The site on this Bacillaceae threonine dehydratase poses a problem of mixed chemistry. It is mostly helical and rich in acidic side chains, with hydrophobic residues set among them. An antibody has to cover the nonpolar surface without stranding charged groups away from water.

Target sequence: MEFELKNKNGAIPCLVVADYDNGRFMIREEDTSGEIFNDPTTMLSWIEKNWNSKDFEDEMLYSKMVASLEQIAHEEST

Starting antibody Fv: VH: QVQLQESGPGLVAPSQSLSITCTVSGFSLTDNIVNWVRQPPGKGLEWLGMILISGTTKYNSALKSRLSISKDNSKSQVFLKMNSLHTDDTARYYCARERLLKLDYWGQGTTVTVSS VL: DIVLTQSPASLSASVGETVTITCRASGNLRDLLAWYQQKQGKSPQLLVYYASNLADGVPSRFSGSGSGTQYSLKINSLQPDDFGSYYCQHIIKGTLTFGGGTKLEIK

Predicted starting complex, target first:
Amino acid sequence: MEFELKNKNGAIPCLVVADYDNGRFMIREEDTSGEIFNDPTTMLSWIEKNWNSKDFEDEMLYSKMVASLEQIAHEEST
Amino acid sequence: QVQLQESGPGLVAPSQSLSITCTVSGFSLTDNIVNWVRQPPGKGLEWLGMILISGTTKYNSALKSRLSISKDNSKSQVFLKMNSLHTDDTARYYCARERLLKLDYWGQGTTVTVSS
Amino acid sequence: DIVLTQSPASLSASVGETVTITCRASGNLRDLLAWYQQKQGKSPQLLVYYASNLADGVPSRFSGSGSGTQYSLKINSLQPDDFGSYYCQHIIKGTLTFGGGTKLEIK
Repeated sequence: MEFELKNKNGAIPCLVVADYDNGRFMIREEDTSGEIFNDPTTMLSWIEKNWNSKDFEDEMLYSKMVASLEQIAHEEST
Repeated sequence: QVQLQESGPGLVAPSQSLSITCTVSGFSLTDNIVNWVRQPPGKGLEWLGMILISGTTKYNSALKSRLSISKDNSKSQVFLKMNSLHTDDTARYYCARERLLKLDYWGQGTTVTVSS
Repeated sequence: DIVLTQSPASLSASVGETVTITCRASGNLRDLLAWYQQKQGKSPQLLVYYASNLADGVPSRFSGSGSGTQYSLKINSLQPDDFGSYYCQHIIKGTLTFGGGTKLEIK
């Protein structure tokens, strides 16, 4: 999955990438700084601790990003 | 306003099947995961299974052979079916919304009694 | 599979007392542990998530702590409305596990 999320205060969108097949789990923030994760569960924990959906222009898109990431986290066990 | 409500048969005979409907409002099943949990009288909570946004299901391994979870996104309904009922399946059955790896909203539950 | 063991199984306390309930895990939970309160005759309600974060509307006299395999729920200055059952919960890779529960009764 790949989502672009515009923060209300940022110049460029945040990027959320979870590609299980290639082991790629990363976030790029609005200041171009990046975070790399080992798995989608760690990404979910980081998002809950560091982000607030109210800070994003499209809260529905934010909700879809969270749901898609949680879906990937649970399918990993199959 | 997030709400979940279970509707079930109340009384069911042993060896028959149980069907429970969870009707949700205030959120979409295309963006949210739903779990089923039961509680026998005087006992703790037992997880039964979940249905993911894609429709993929996960089950408690001890009950998997008797369980089926499905949903209808357009009707905002999640369905639980359990086959081959025993009296030990007497419990209060809940549906609950999962967000960020926790169950943040629960239905009121519906009591199912398995008795001849 | 992760096993969650709660202790004590039951506990008697008076209004105004402070109590602590524990949840031990068979493996590292990486702080992905939630606590639920169930008042008699009611549905469970989320109290704490990610080991230490209070859910919306939960009074600050509740607190969660712990890491790794050992977690605790502390209730300061018990109120009459706090009596009921408490459950810890973990979820990983599409498997959800509850602890056995702790019943908190009026002394």

All structures and binding effects here come from computation rather than laboratory measurement. Antibody residues are marked HC (heavy chain) or LC (light chain), and unmarked residues are the target's. Numbering runs sequentially along each chain.

## HC Ser54→Pro

Per the computation, HC Ser54→Pro appears to compromise binding severely. This CDR-H2 serine hydrogen-bonds to Gln71 through both backbone and side chain, whereas the proline candidate cannot be placed on the target with confidence. Proline lacks a hydroxyl and a backbone NH, and its ring may also distort the loop. The starting design stands.

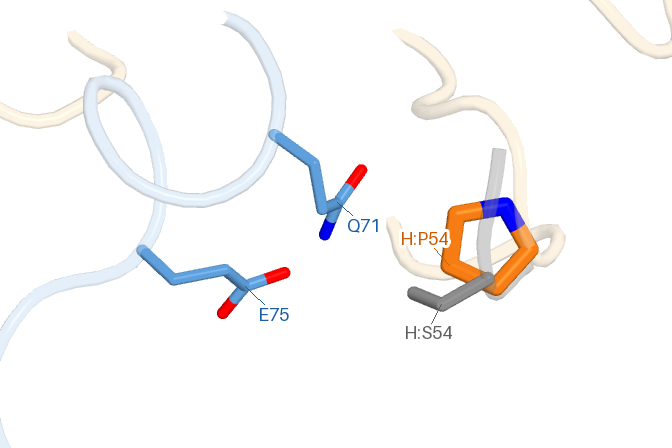
HC Ser54→Pro beside Gln71 and Glu75, with the old side chain gray, the new one orange and target residues blue. In every panel, a dashed line is a polar contact in that particular model; only those that persist from model to model count as bonds in the text.

## HC Arg99→Trp

Should HC Arg99→Trp be adopted, the target is expected to be held more tightly. The CDR-H3 arginine offers a hydrogen bond to Ser63, while tryptophan lies against Tyr62, Ser63 and Val66. Nearby contacts shift too, but the likely benefit is a broad ring covering a partly hydrophobic patch. The mutation is kept.

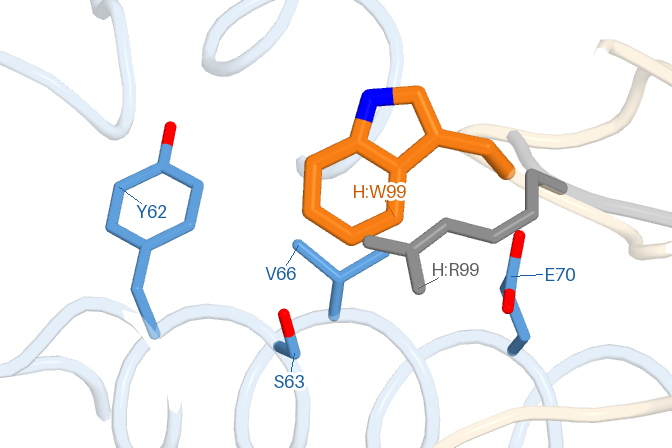
HC Arg99→Trp with Tyr62, Ser63, Val66 and Glu70.

## LC Tyr50→Arg

According to the prediction, the LC Tyr50→Arg candidate binds better than the best design so far. At this stage the CDR-L2 tyrosine rests only on Ser45. Arginine keeps that contact, reaches Glu48 and Lys49, and forms a salt bridge with Glu48. That charge pairing probably explains the gain, and the mutation joins HC Trp99.

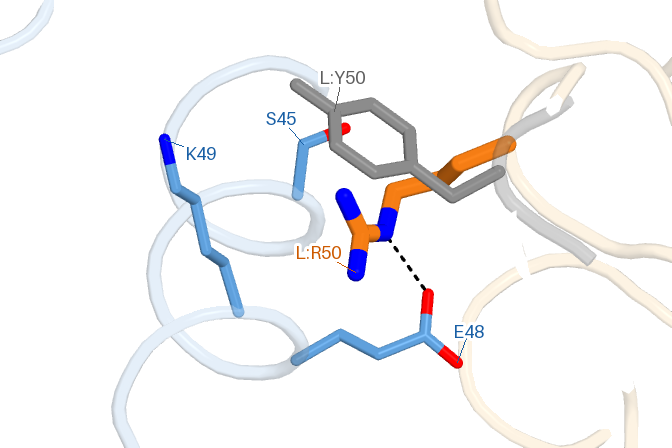
LC Tyr50→Arg with Ser45, Glu48 and Lys49.

## HC Asn32→Asp

Checked in silico, HC Asn32→Asp looks like a major downgrade. The CDR-H1 asparagine only grazes Ser63 and Ala67, and aspartate makes no lasting contact. Next door, HC Asp31 loses Ser63 and Lys64, while HC Ile53 trades packing on Ser68 for Gln71. An added negative charge beside HC Asp31, facing an acidic target, may unsettle the loop. Asparagine stays.

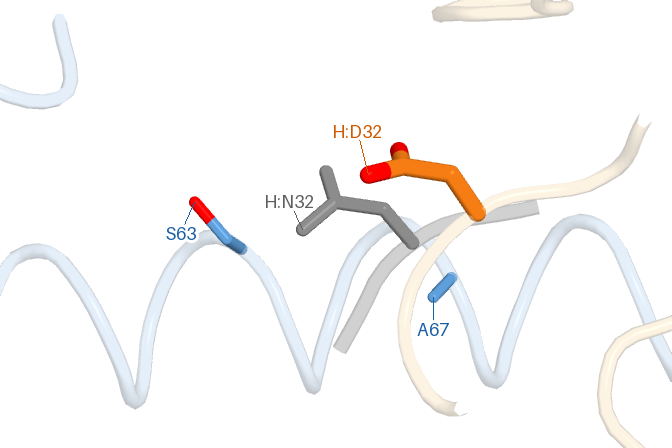
HC Asn32→Asp with Ser63 and Ala67.

## LC Arg30→Val

Per the modelling, LC Arg30→Val appears to be neutral. The CDR-L1 arginine forms a salt bridge with Asp39, and valine has no stable hold on the target. Salt bridges exposed to water often contribute little, which may be the case here. Without a gain, the mutation is set aside.

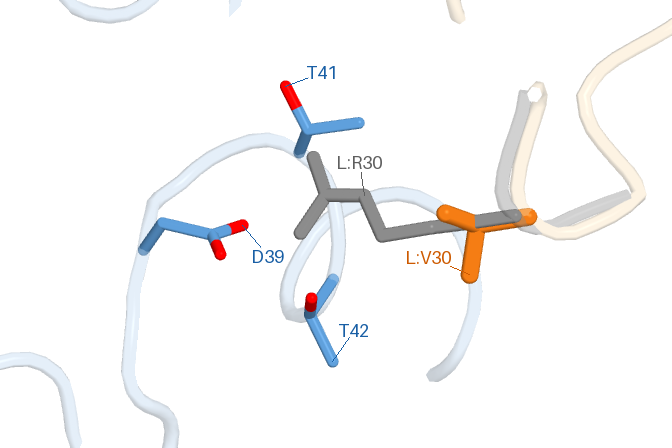
LC Arg30→Val with Asp39, Thr41 and Thr42.

## HC Leu100→Phe

With HC Leu100→Phe in place, the target is predicted to be gripped more tightly. The CDR-H3 leucine touches Glu48 and Val66, and its backbone hydrogen-bonds to Glu70. Phenylalanine preserves all of this and adds Leu44, Ile47 and Tyr62, apparently filling a hydrophobic hollow between helices more completely.

Elsewhere, HC Leu101 gains packing against Glu70 and LC Lys93 against Thr78, while LC Gly94 loses a backbone hydrogen bond to His74. The mutation is carried forward with HC Trp99 and LC Arg50.

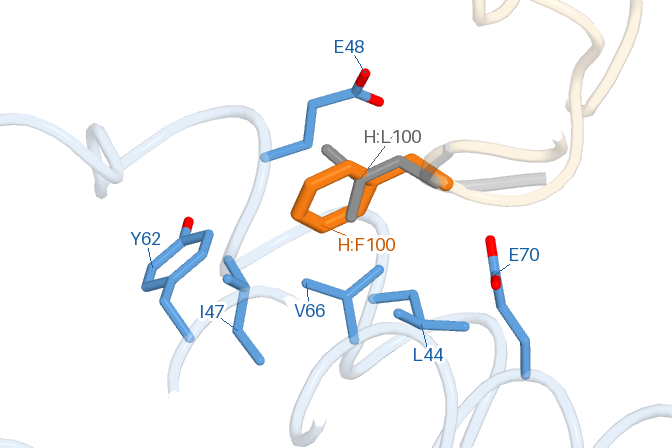
HC Leu100→Phe with Leu44, Ile47, Glu48, Tyr62, Val66 and Glu70.

## HC Thr56→Asn

The HC Thr56→Asn candidate is predicted to bind no differently from the best design so far. Threonine in CDR-H2 merely brushes Glu75, whereas asparagine hydrogen-bonds to it. However, HC Lys58 stops packing against the same glutamate, so the two changes may cancel. Threonine remains.

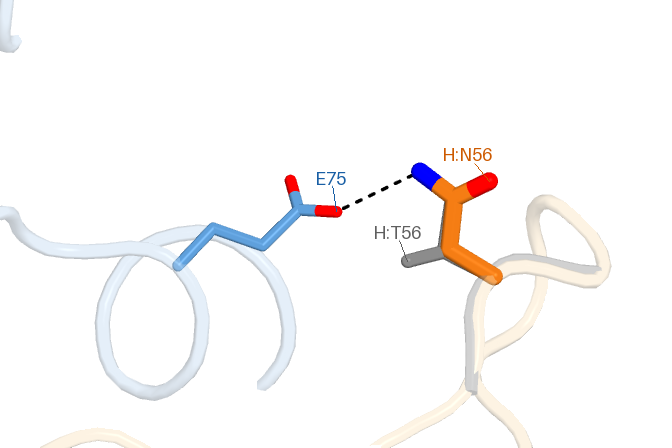
HC Thr56→Asn with Glu75.

## HC Ile33→Thr

In silico, HC Ile33→Thr looks like a wash. In CDR-H1, packing against Glu70 becomes a hydrogen bond to it. HC Thr56 also gains a bond to Glu75, but HC Ile53 loses its backbone bond to Gln71 and HC Lys58 comes off Glu75. The exchanges seem to balance, and isoleucine stays.

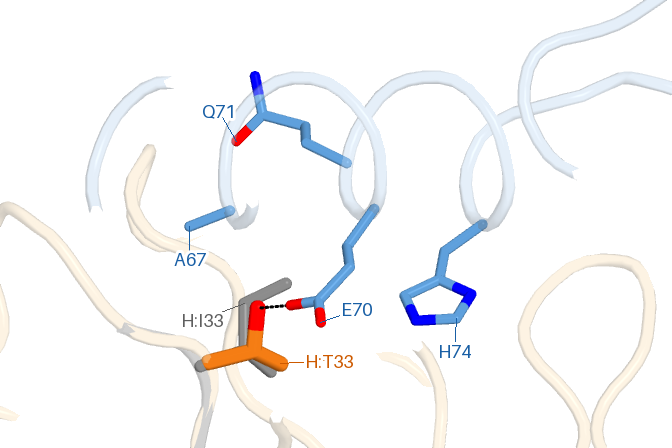
HC Ile33→Thr with Ala67, Glu70, Gln71 and His74.

## LC Tyr49→Phe

Per the computation, LC Tyr49→Phe appears to leave binding unchanged. Either ring at this framework position lies against Glu48, suggesting that the ring makes the contact and the hydroxyl is dispensable. Tyrosine is retained.

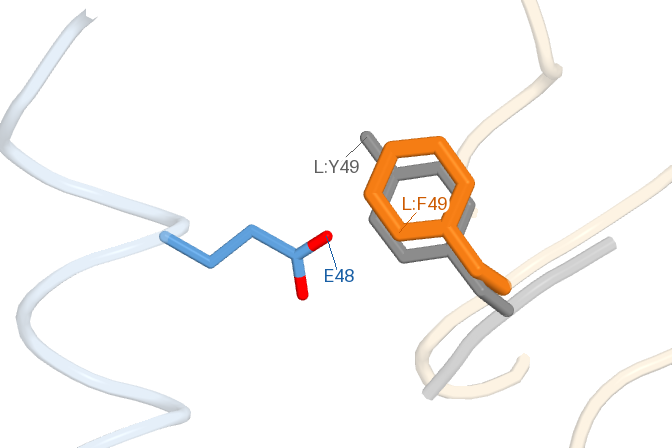
LC Tyr49→Phe with Glu48.

## HC Phe100→Tyr

Should HC Phe100→Tyr be adopted, the target is expected to be held equally tightly. Tyrosine keeps the packing against Leu44, Ile47, Glu48 and Val66 and the backbone bond to Glu70, but now meets Tyr62 through a hydrogen bond. That bond may only repay the cost of taking a hydroxyl out of water. Phenylalanine stays.

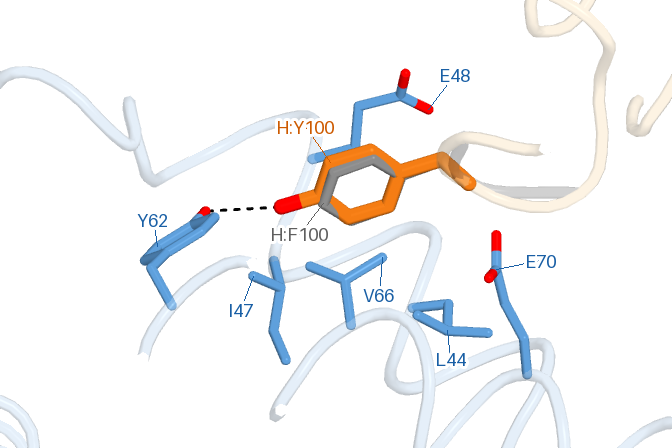
HC Phe100→Tyr with Leu44, Ile47, Glu48, Tyr62, Val66 and Glu70.

## HC Asn32→Trp

According to the prediction, the HC Asn32→Trp candidate binds about as well as the best design so far. Tryptophan settles against Ser63, which asparagine only skims, but is not adopted. Since so large a residue is tolerated, the earlier aspartate penalty more plausibly reflects charge than a need for asparagine's shape.

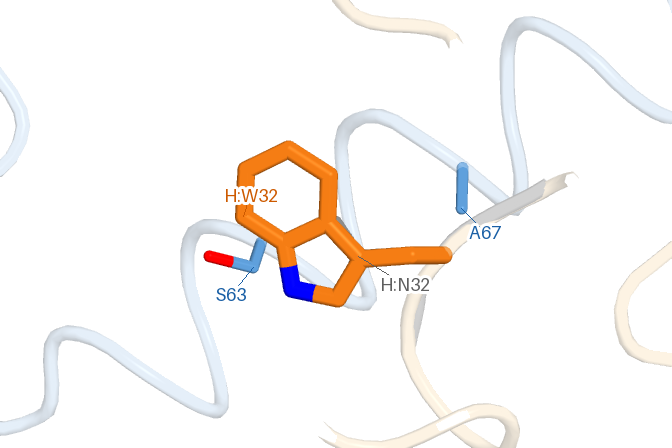
HC Asn32→Trp with Ser63 and Ala67.

## HC Phe100→Gly

Checked computationally, HC Phe100→Gly looks like a steep downgrade. The backbone bond to Glu70 survives, but all five residues that the ring touches lose that partner, and HC Asp31, HC Ile53 and HC Leu101 each shed a contact. New hydrogen bonds to Thr42, His74 and Glu75 elsewhere do not compensate.

Glycine may also loosen the loop, but the series points to filling the hollow: phenylalanine and tyrosine fare best, leucine less well and glycine poorly. The mutation is rejected.

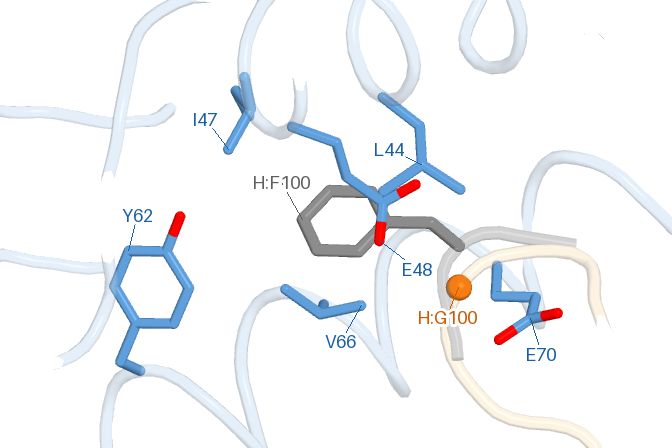
HC Phe100→Gly with Leu44, Ile47, Glu48, Tyr62, Val66 and Glu70.

## HC Asp31→Glu

Per the modelling, HC Asp31→Glu appears to be neutral. The CDR-H1 aspartate rests against Ser63 and Lys64, and the longer glutamate also reaches Met60. This extra contact at the edge of the site seems worth little, so aspartate remains.

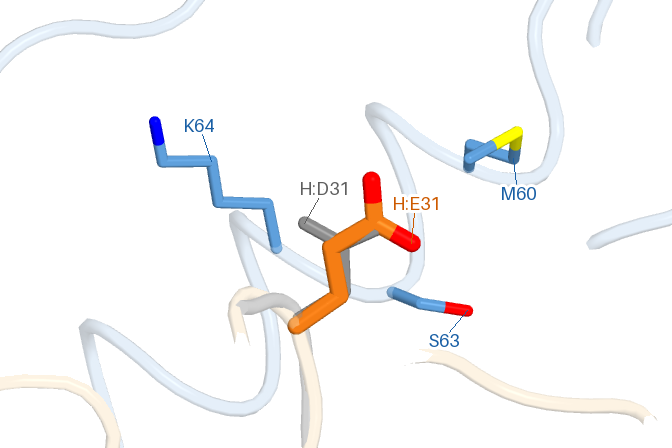
HC Asp31→Glu with Met60, Ser63 and Lys64.

## HC Leu52→Pro

With HC Leu52→Pro in place, the predicted grip on the target is about the same. The CDR-H2 leucine covers Gln71, His74 and Glu75, while proline keeps only Gln71. HC Ser54 loses its side-chain bond to Gln71, HC Lys58 its bond to the His74 backbone, and HC Ile53 its contact with Ser68.

New packing by HC Ile33 on Ala67 and Gln71, and by HC Leu101 on Ala73, may offset these losses. Leucine stays. The result also suggests that the HC Ser54→Pro penalty involves more than a missing hydroxyl.

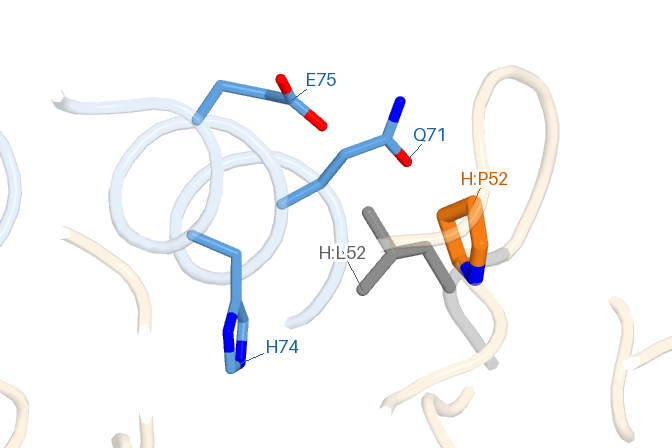
HC Leu52→Pro with Gln71, His74 and Glu75.

## HC Asp31→Thr

The HC Asp31→Thr candidate is predicted to bind no differently from the best design so far. Threonine touches Ser63 and Lys64 as aspartate does, although HC Ile53 slips off Ser68. A negative charge therefore seems unnecessary here, even beside a lysine. The mutation is not kept.

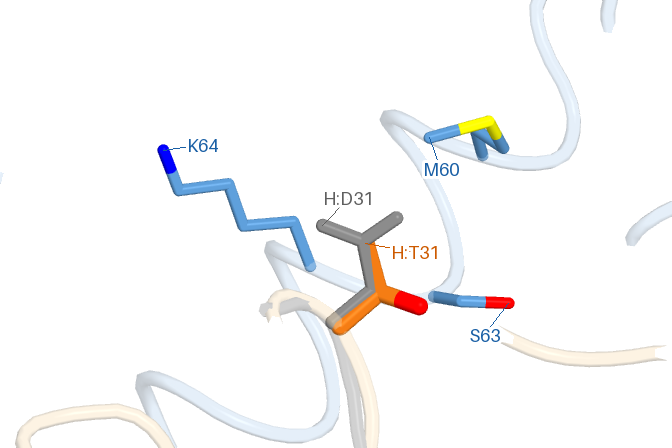
HC Asp31→Thr with Met60, Ser63 and Lys64.

## HC Thr30→Asn

In silico, HC Thr30→Asn looks like an even trade. Both side chains make only glancing contact with Lys64, so this CDR-H1 position probably lies too far out for the swap to matter. Threonine remains.

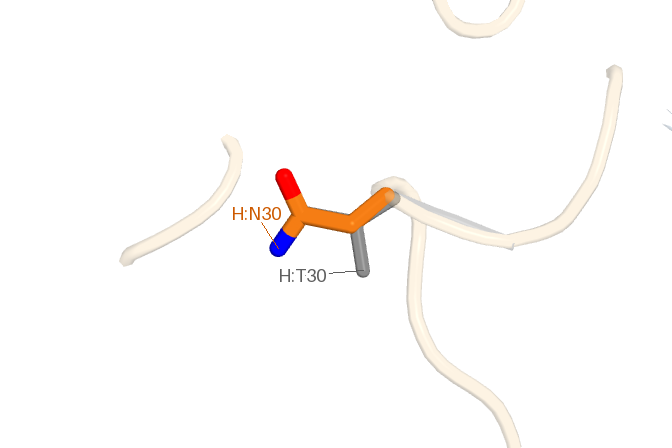
HC Thr30→Asn, with no target residue near enough to be drawn.

## HC Ser28→Gly

Per the computation, HC Ser28→Gly appears to have no real effect on binding. The CDR-H1 serine's faint contact with Met60 disappears, as does HC Lys58's packing against Glu75. Neither seems to bear much load, and serine stays.

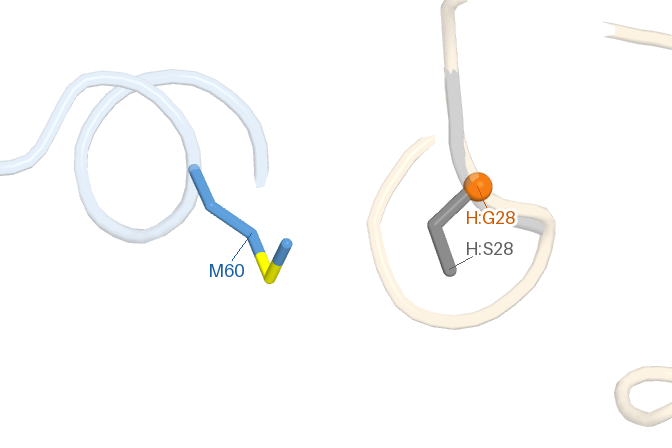
HC Ser28→Gly with Met60.

## What this target wants

The best design overall carries HC Arg99→Trp, LC Tyr50→Arg and HC Leu100→Phe. It is predicted to bind far better than the starting design, and its interface is modelled with confidence.

Final sequence: VH: QVQLQESGPGLVAPSQSLSITCTVSGFSLTDNIVNWVRQPPGKGLEWLGMILISGTTKYNSALKSRLSISKDNSKSQVFLKMNSLHTDDTARYYCAREWFLKLDYWGQGTTVTVSS VL: DIVLTQSPASLSASVGETVTITCRASGNLRDLLAWYQQKQGKSPQLLVYRASNLADGVPSRFSGSGSGTQYSLKINSLQPDDFGSYYCQHIIKGTLTFGGGTKLEIK

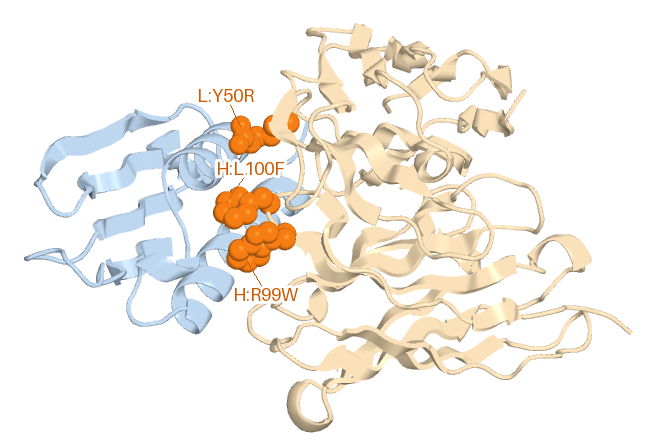
The whole final complex, with the target pale blue, the binder pale orange and side chains that differ from the start as orange spheres.

The predictions favor an aromatic core in CDR-H3: tryptophan at HC 99 over Tyr62, Ser63 and Val66, and phenylalanine or tyrosine at HC 100 reaching toward Leu44 and Ile47. Beside it they favor arginine at LC 50, paired with Glu48, which HC Lys102 also engages in the final model. The backbones of HC 100 and HC 101 hydrogen-bond to Glu70, and serine at HC 54 holds Gln71.

The surrounding positions are more forgiving, and the extra hydrogen bonds and light contacts tried there bring no predicted gain. What the predictions disfavor is proline at HC 54, aspartate at HC 32, and stripping away the large side chain at HC 100.